Client: My target is a winged helix-turn-helix transcriptional regulator from Cyanophyceae: MQTSTQLARLEQMAERFRVLSEPTRLRILDVIGSEELNVQEICDRTGFKQANVSRHLRLLRDVKAIACRQSGHFHYYRVIDPLMLQCWQCNHNSCSRESSLSQH

My starting minibinder, of 76 residues, is: MDEDDEDDEEIRRRLRRRRRRRLRRIYRRFKKFYKRFRIFMRQSDDPRTPRWRRIAERIRQLLEEMEEEREELEDD

The two are predicted to dock like this:
Amino acid sequence: MQTSTQLARLEQMAERFRVLSEPTRLRILDVIGSEELNVQEICDRTGFKQANVSRHLRLLRDVKAIACRQSGHFHYYRVIDPLMLQCWQCNHNSCSRESSLSQH
Amino acid sequence: MDEDDEDDEEIRRRLRRRRRRRLRRIYRRFKKFYKRFRIFMRQSDDPRTPRWRRIAERIRQLLEEMEEEREELEDD
């Protein structure tokens, strides 16, 4: 088993999830979801001030949880973490859209 | 007797200790996320909550794999 490559992946993932473990950042990611939003849209949906949102977006970008794209005067943000994309889009066979347990 | 062989063994032991410490740090970070996730889940009736549950399940599986590897490294 190639433990050194697996350790590096796990360390990257653990660092991203350490950054994610703050409720404000979880809320921001939840609001973005599978969309592409600018800072104003994120502020409107979360109720957070722009300076606060921008600081958290920088931290999320540094650990490669999100990416930034500039279009004119606006910066648009989207989630790029592969694990989050897999779980949020539910396009995988191992992630069934309907759970086998029909519990509420 | 060759001291180079003993130096190589010492280097290998140091690398093993570093790997064990890295694994322990990774476990702590995922456990901390899981704790905060449980609090987040209790406070939210948001329909997006099932997505976060799937992420937590994937992390739990990784922790189990890491624990199996840890047990293999611990003994003997």

Where does it sit?

Consultant: Its two helices cover a mostly helical, hydrophobic target surface including L7, L10, F17, L26, M84 and W88, bordered by charged E11, R18 and D30. All structures and outcomes here are computed, and real binding may differ. Each candidate mutates the baseline, the best binder so far.

Client: Is R19->E/R22->Q/R48->N tolerated? These arginines touch target L7, E11 and D30, respectively.

Consultant: No, predicted affinity drops, and the pose is uncertain. Losing salt bridges to both acids may contribute.

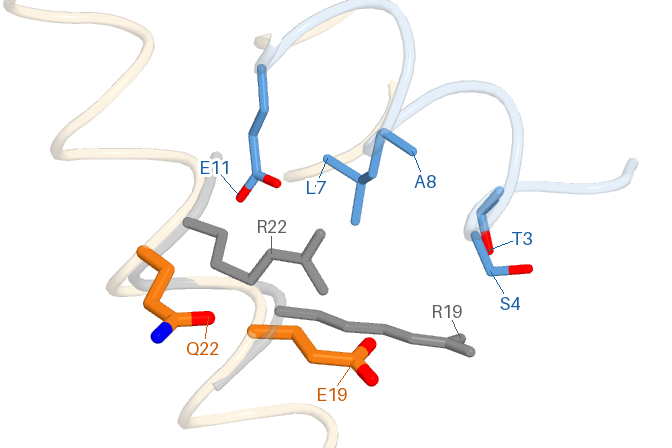
R19->E/R22->Q overlaid on the earlier pose near target L7 and E11, with old side chains gray, new ones orange and the target blue. Only one of the repeated predictions is pictured each time, with dashes for its possible hydrogen bonds; a bond that most other predictions lack is treated as absent in the text.

Client: Does R19->W/R22->N/R51->E undermine the baseline? R51 rests on target W88.

Consultant: Yes, severely in the prediction, with no reliable placement. The E11 salt bridge is again a possible casualty.

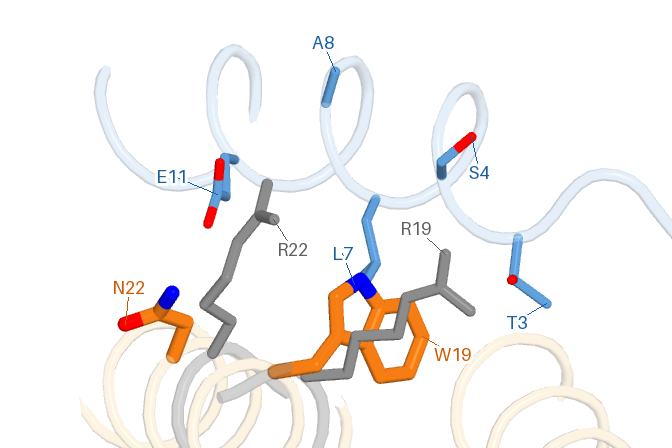
R19->W/R22->N overlaid on the earlier pose near target L7 and E11.

Client: Briefly: R29->A/R48->N/Q61->E and binding? R29 touches target A14 and pairs with E15 but lies near R18; R48 pairs with D30 near R27; Q61 has no lasting contact.

Consultant: Predicted binding improves, making this the baseline. A29 nestles against target A14 and R18, while N48 and E61 lack stable contacts. Relieving two like-charge repulsions may outweigh the lost salt bridges.

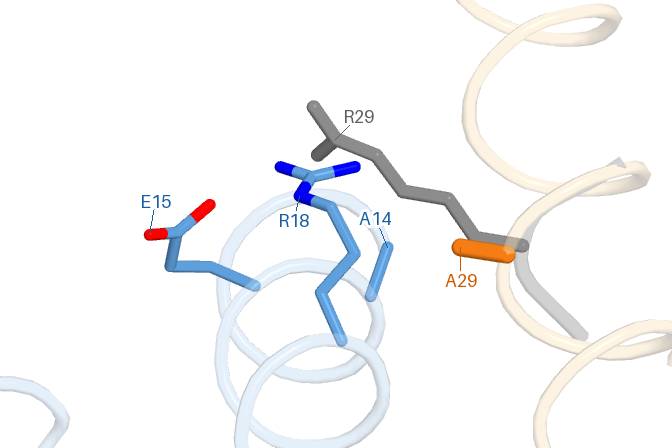
R29->A beside target A14, E15 and R18.

Client: Say what R19->H/R51->F/I55->L does to the interaction. R19 touches target L7, R51 now meets D30 and W88, and I55 touches L83, M84 and C87.

Consultant: It loosens the modelled interaction. H19 and L55 keep those partners, while F51 lies against target M84, C87 and W88, giving up a D30 salt bridge. The contacts don't settle the cause.

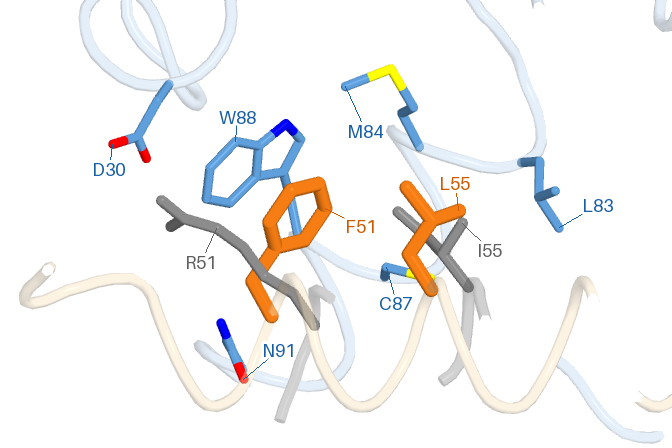
R51->F/I55->L near target D30, M84, C87 and W88.

Client: Is R22->Q/L23->A/R54->L/E72->R tolerated? R22 and L23 cover target L7, R22 pairs with E11, R54 hydrogen-bonds to C87's backbone, and E72 is free.

Consultant: No, predicted affinity falls sharply. Q22 only hydrogen-bonds to target E11, A23 scarcely reaches L7, and L54 cannot bond to C87's backbone. These losses probably add up.

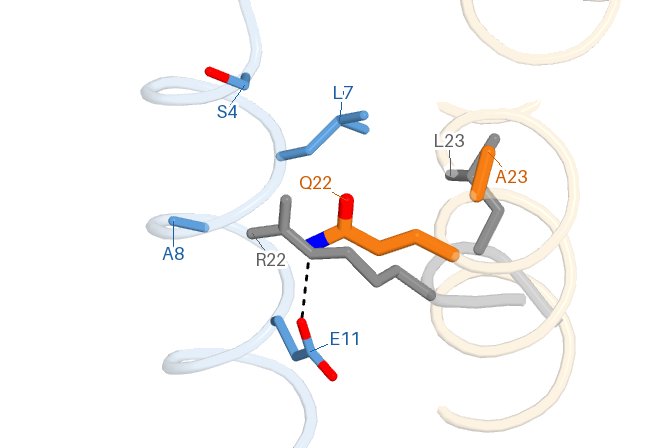
R22->Q/L23->A beside target L7 and E11.

Client: Does R19->E/F33->G/F40->A undermine the baseline? R19 touches target L7; F33 covers F17, L20 and L26; F40 covers L26, R27 and D30.

Consultant: Yes, predicted binding is far weaker, without a dependable pose. Removing two rings likely strips away central packing.

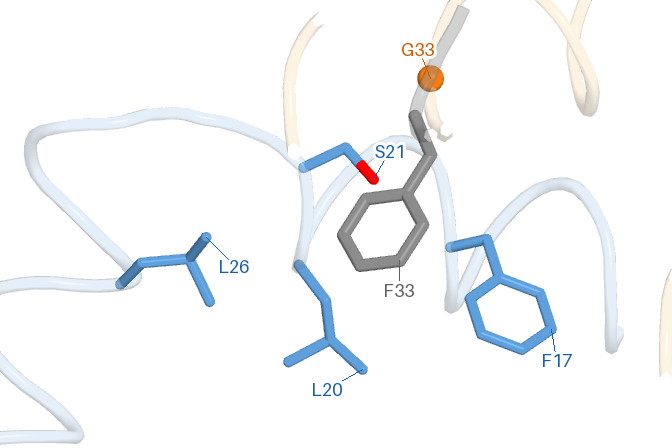
F33->G near target F17, L20, S21 and L26.

Client: Briefly: F30->L/R36->N/F40->M and binding? F30 lies on target L10, M13, A14 and F17, R36 on S21, and F40 around L26.

Consultant: It greatly impairs predicted binding, leaving the placement unclear. Aliphatic side chains may not substitute for these broad rings.

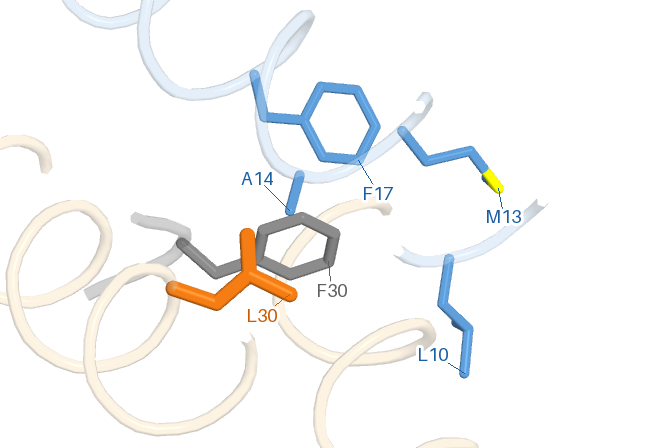
F30->L near target L10, M13, A14 and F17.

Client: Say what R22->M/R25->N/R54->K does. R22 pairs with target E11, which R25 grazes, and R54 bonds to C87's backbone.

Consultant: The modelled interaction loosens greatly, and no trustworthy pose emerges. Removing both positive charges near target E11 is one plausible cause.

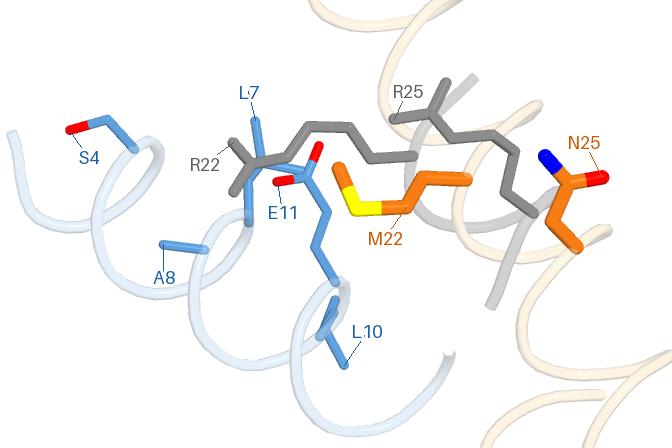
R22->M/R25->N near target L7 and E11.

Client: Is L23->F/F40->Y/W52->K/I55->M tolerated? L23 touches target L7, F40 L26, and I55 M84; W52 spans L26, M84 and W88 and hydrogen-bonds to D30.

Consultant: No, much predicted affinity is lost, and the pose is doubtful. Lysine likely cannot replace tryptophan's broad packing, though four mutations blur the blame.

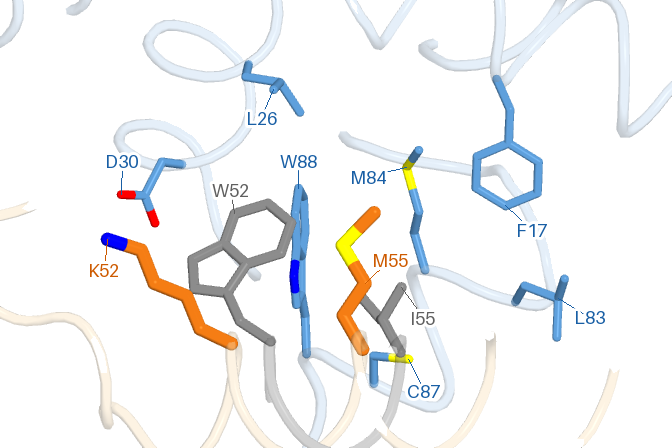
W52->K/I55->M near target L26, D30, M84 and W88.

Client: Does R22->P/R51->Y/E72->D undermine the baseline? R22 and R51 pair with target E11 and D30; E72 has no regular partner.

Consultant: Yes, heavily in the prediction, with no convincing placement. Neither salt bridge can form, and proline may distort the first helix.

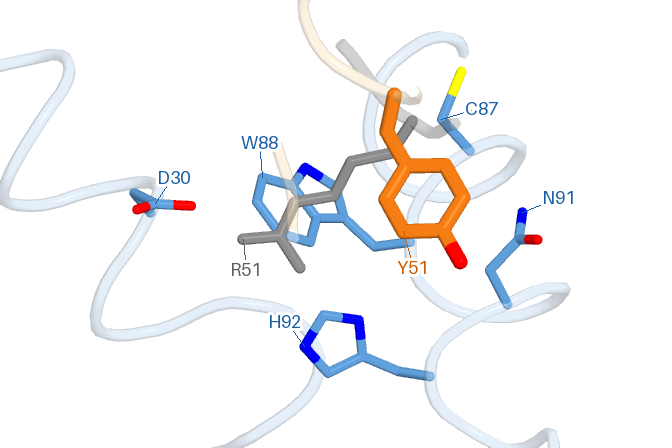
R51->Y near target D30, C87 and W88.

Client: Briefly: R25->E/A29->V/R54->L/I59->L and binding? R25 grazes target E11, A29 touches A14 and R18, R54 bonds to C87, and I59 meets F17 and L83.

Consultant: It impairs predicted binding, although E25 pairs with target R18 and V29 reaches F17. L54 loses the backbone bond and L59 loses target L83, which may outweigh those gains.

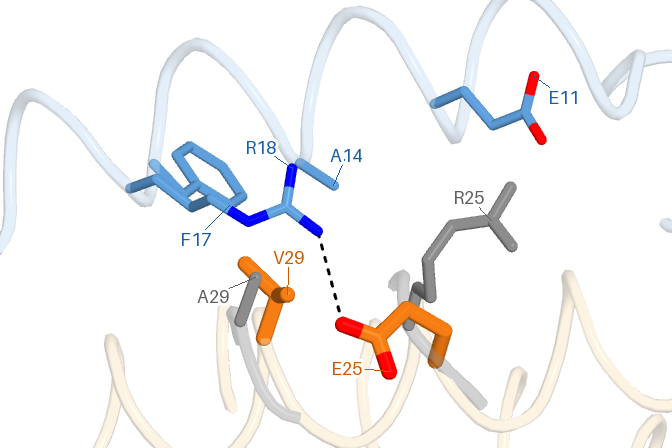
R25->E/A29->V near target E11, A14, F17 and R18.

Client: Say what R19->H/R36->T/R51->F/E69->I does. R19 touches target L7, R36 S21, and R51 D30 and W88; E69 has no persistent contact.

Consultant: It tightens the modelled interaction and becomes the baseline. H19 adds target T3, T36 adds E22 and P23, F51 covers M84, C87 and W88, and I69 reaches Q6. H19 and F51 lost earlier alongside L55, so the accompanying mutations apparently matter.

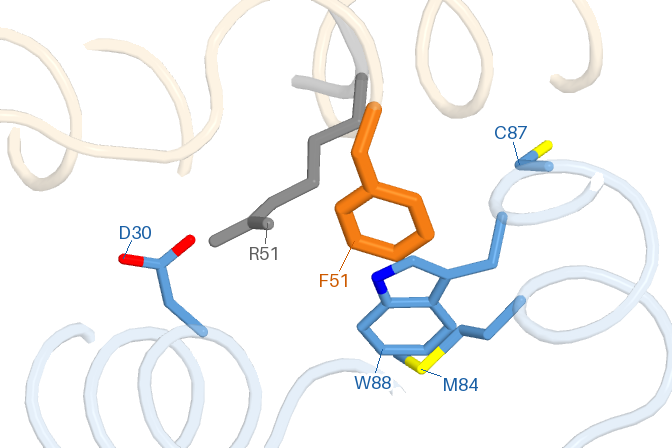
R51->F near target D30, M84, C87 and W88.

Client: Is A29->V/F33->Y/F51->D tolerated? A29 touches target A14; F33 covers F17, L20 and L26; F51 covers M84, C87 and W88.

Consultant: No, predicted affinity drops steeply. V29 keeps target A14, Y33 trades L20 and L26 for R18 and S21, and D51 makes only a backbone hydrogen bond to C87. Lost hydrophobic coverage is the likely cost.

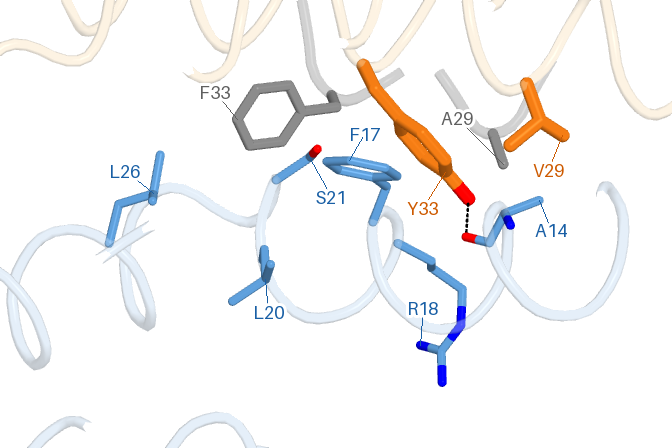
A29->V/F33->Y near target A14, F17, R18 and L20.

Client: Does F37->I/S44->H/I55->L undermine the baseline? F37 brushes target L26, S44 is free, and I55 touches L83, M84 and C87.

Consultant: No, it builds on the predicted binding and becomes the baseline. I37 and L55 keep the same partners, H44 grazes target R27, and binder F30 gains target L10. Such small shifts don't clearly explain the gain.

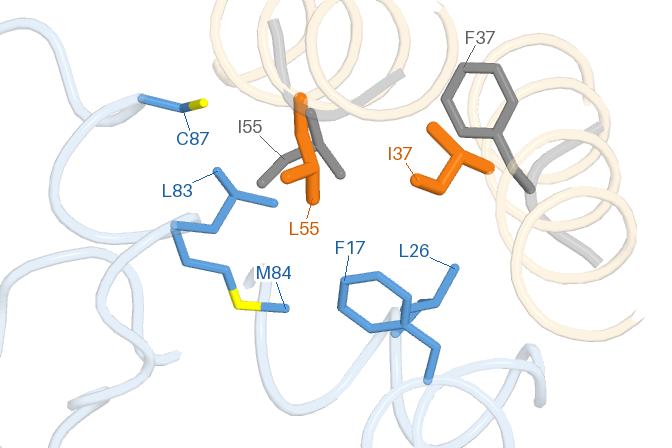
F37->I/I55->L near target L26, L83, M84 and C87.

Client: Briefly: I26->V/I37->V/M66->P/L73->M and binding? I26 spans target L7, L10, E11 and A14, M66 touches L10, and I37 and L73 skim L26 and T3.

Consultant: It impairs predicted binding. V26 loses target L7, and P66 and M73 make no lasting contact. Thinner packing and a proline within the second helix may both contribute.

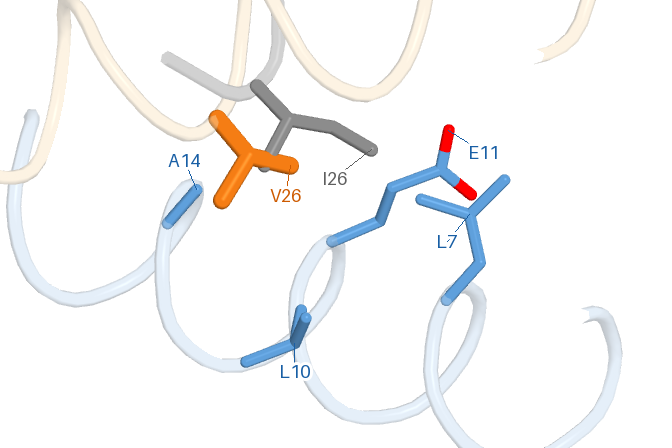
I26->V beside target L7, L10, E11 and A14.

Client: Say what I26->M/A29->F/F33->W/F51->L does. I26 and A29 touch target A14, F33 covers F17 and L20, and F51 meets W88.

Consultant: The modelled interaction loosens greatly, with an unreliable pose. Larger rings at binder positions 29 and 33 may crowd the interface.

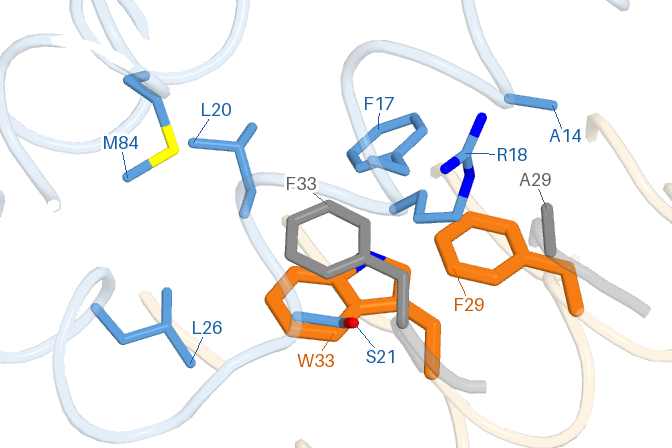
A29->F/F33->W near target A14, F17, R18 and L20.

Client: Which design comes out best?

Consultant: The one carrying R19->H/R29->A/R36->T/F37->I/S44->H/R48->N/R51->F/I55->L/Q61->E/E69->I. It is predicted to bind far better than the start, with a confidently modelled interface: MDEDDEDDEEIRRRLRRRHRRRLRRIYRAFKKFYKTIRIFMRQHDDPNTPFWRRLAERIRELLEEMEEIREELEDD

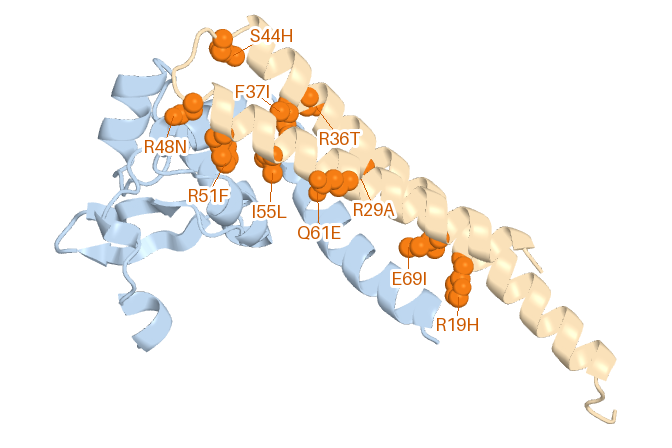
The final complex, target pale blue and binder pale orange, with side chains differing from the start as orange spheres.

Client: What does this target want from a binder?

Consultant: The predictions favor a continuous hydrophobic face with polar anchors at its edges, though no mutation is tested alone. On the binder's first helix, that means aliphatic L23 and I26 over target L7, phenylalanines at 30 and 33 around target F17, and another at 40 over target L26. Small A29 suits the space by target A14 and R18.

On the second helix, they favor aromatic F51 and aliphatic L55 against target M84 and C87, with I59 on target F17 and M66 on target L10. The binder's anchors are R22, pairing with target E11, and W52 and R54, hydrogen-bonding to target D30 and C87's backbone. Every candidate replacing one of these anchors fares worse.

The predictions argue against helical prolines, acids at binder positions 19 and 51, bulk at 29, and replacing the rings at 30, 33 or 40. They also discourage chasing salt bridges that bring an arginine close to target R18 or R27.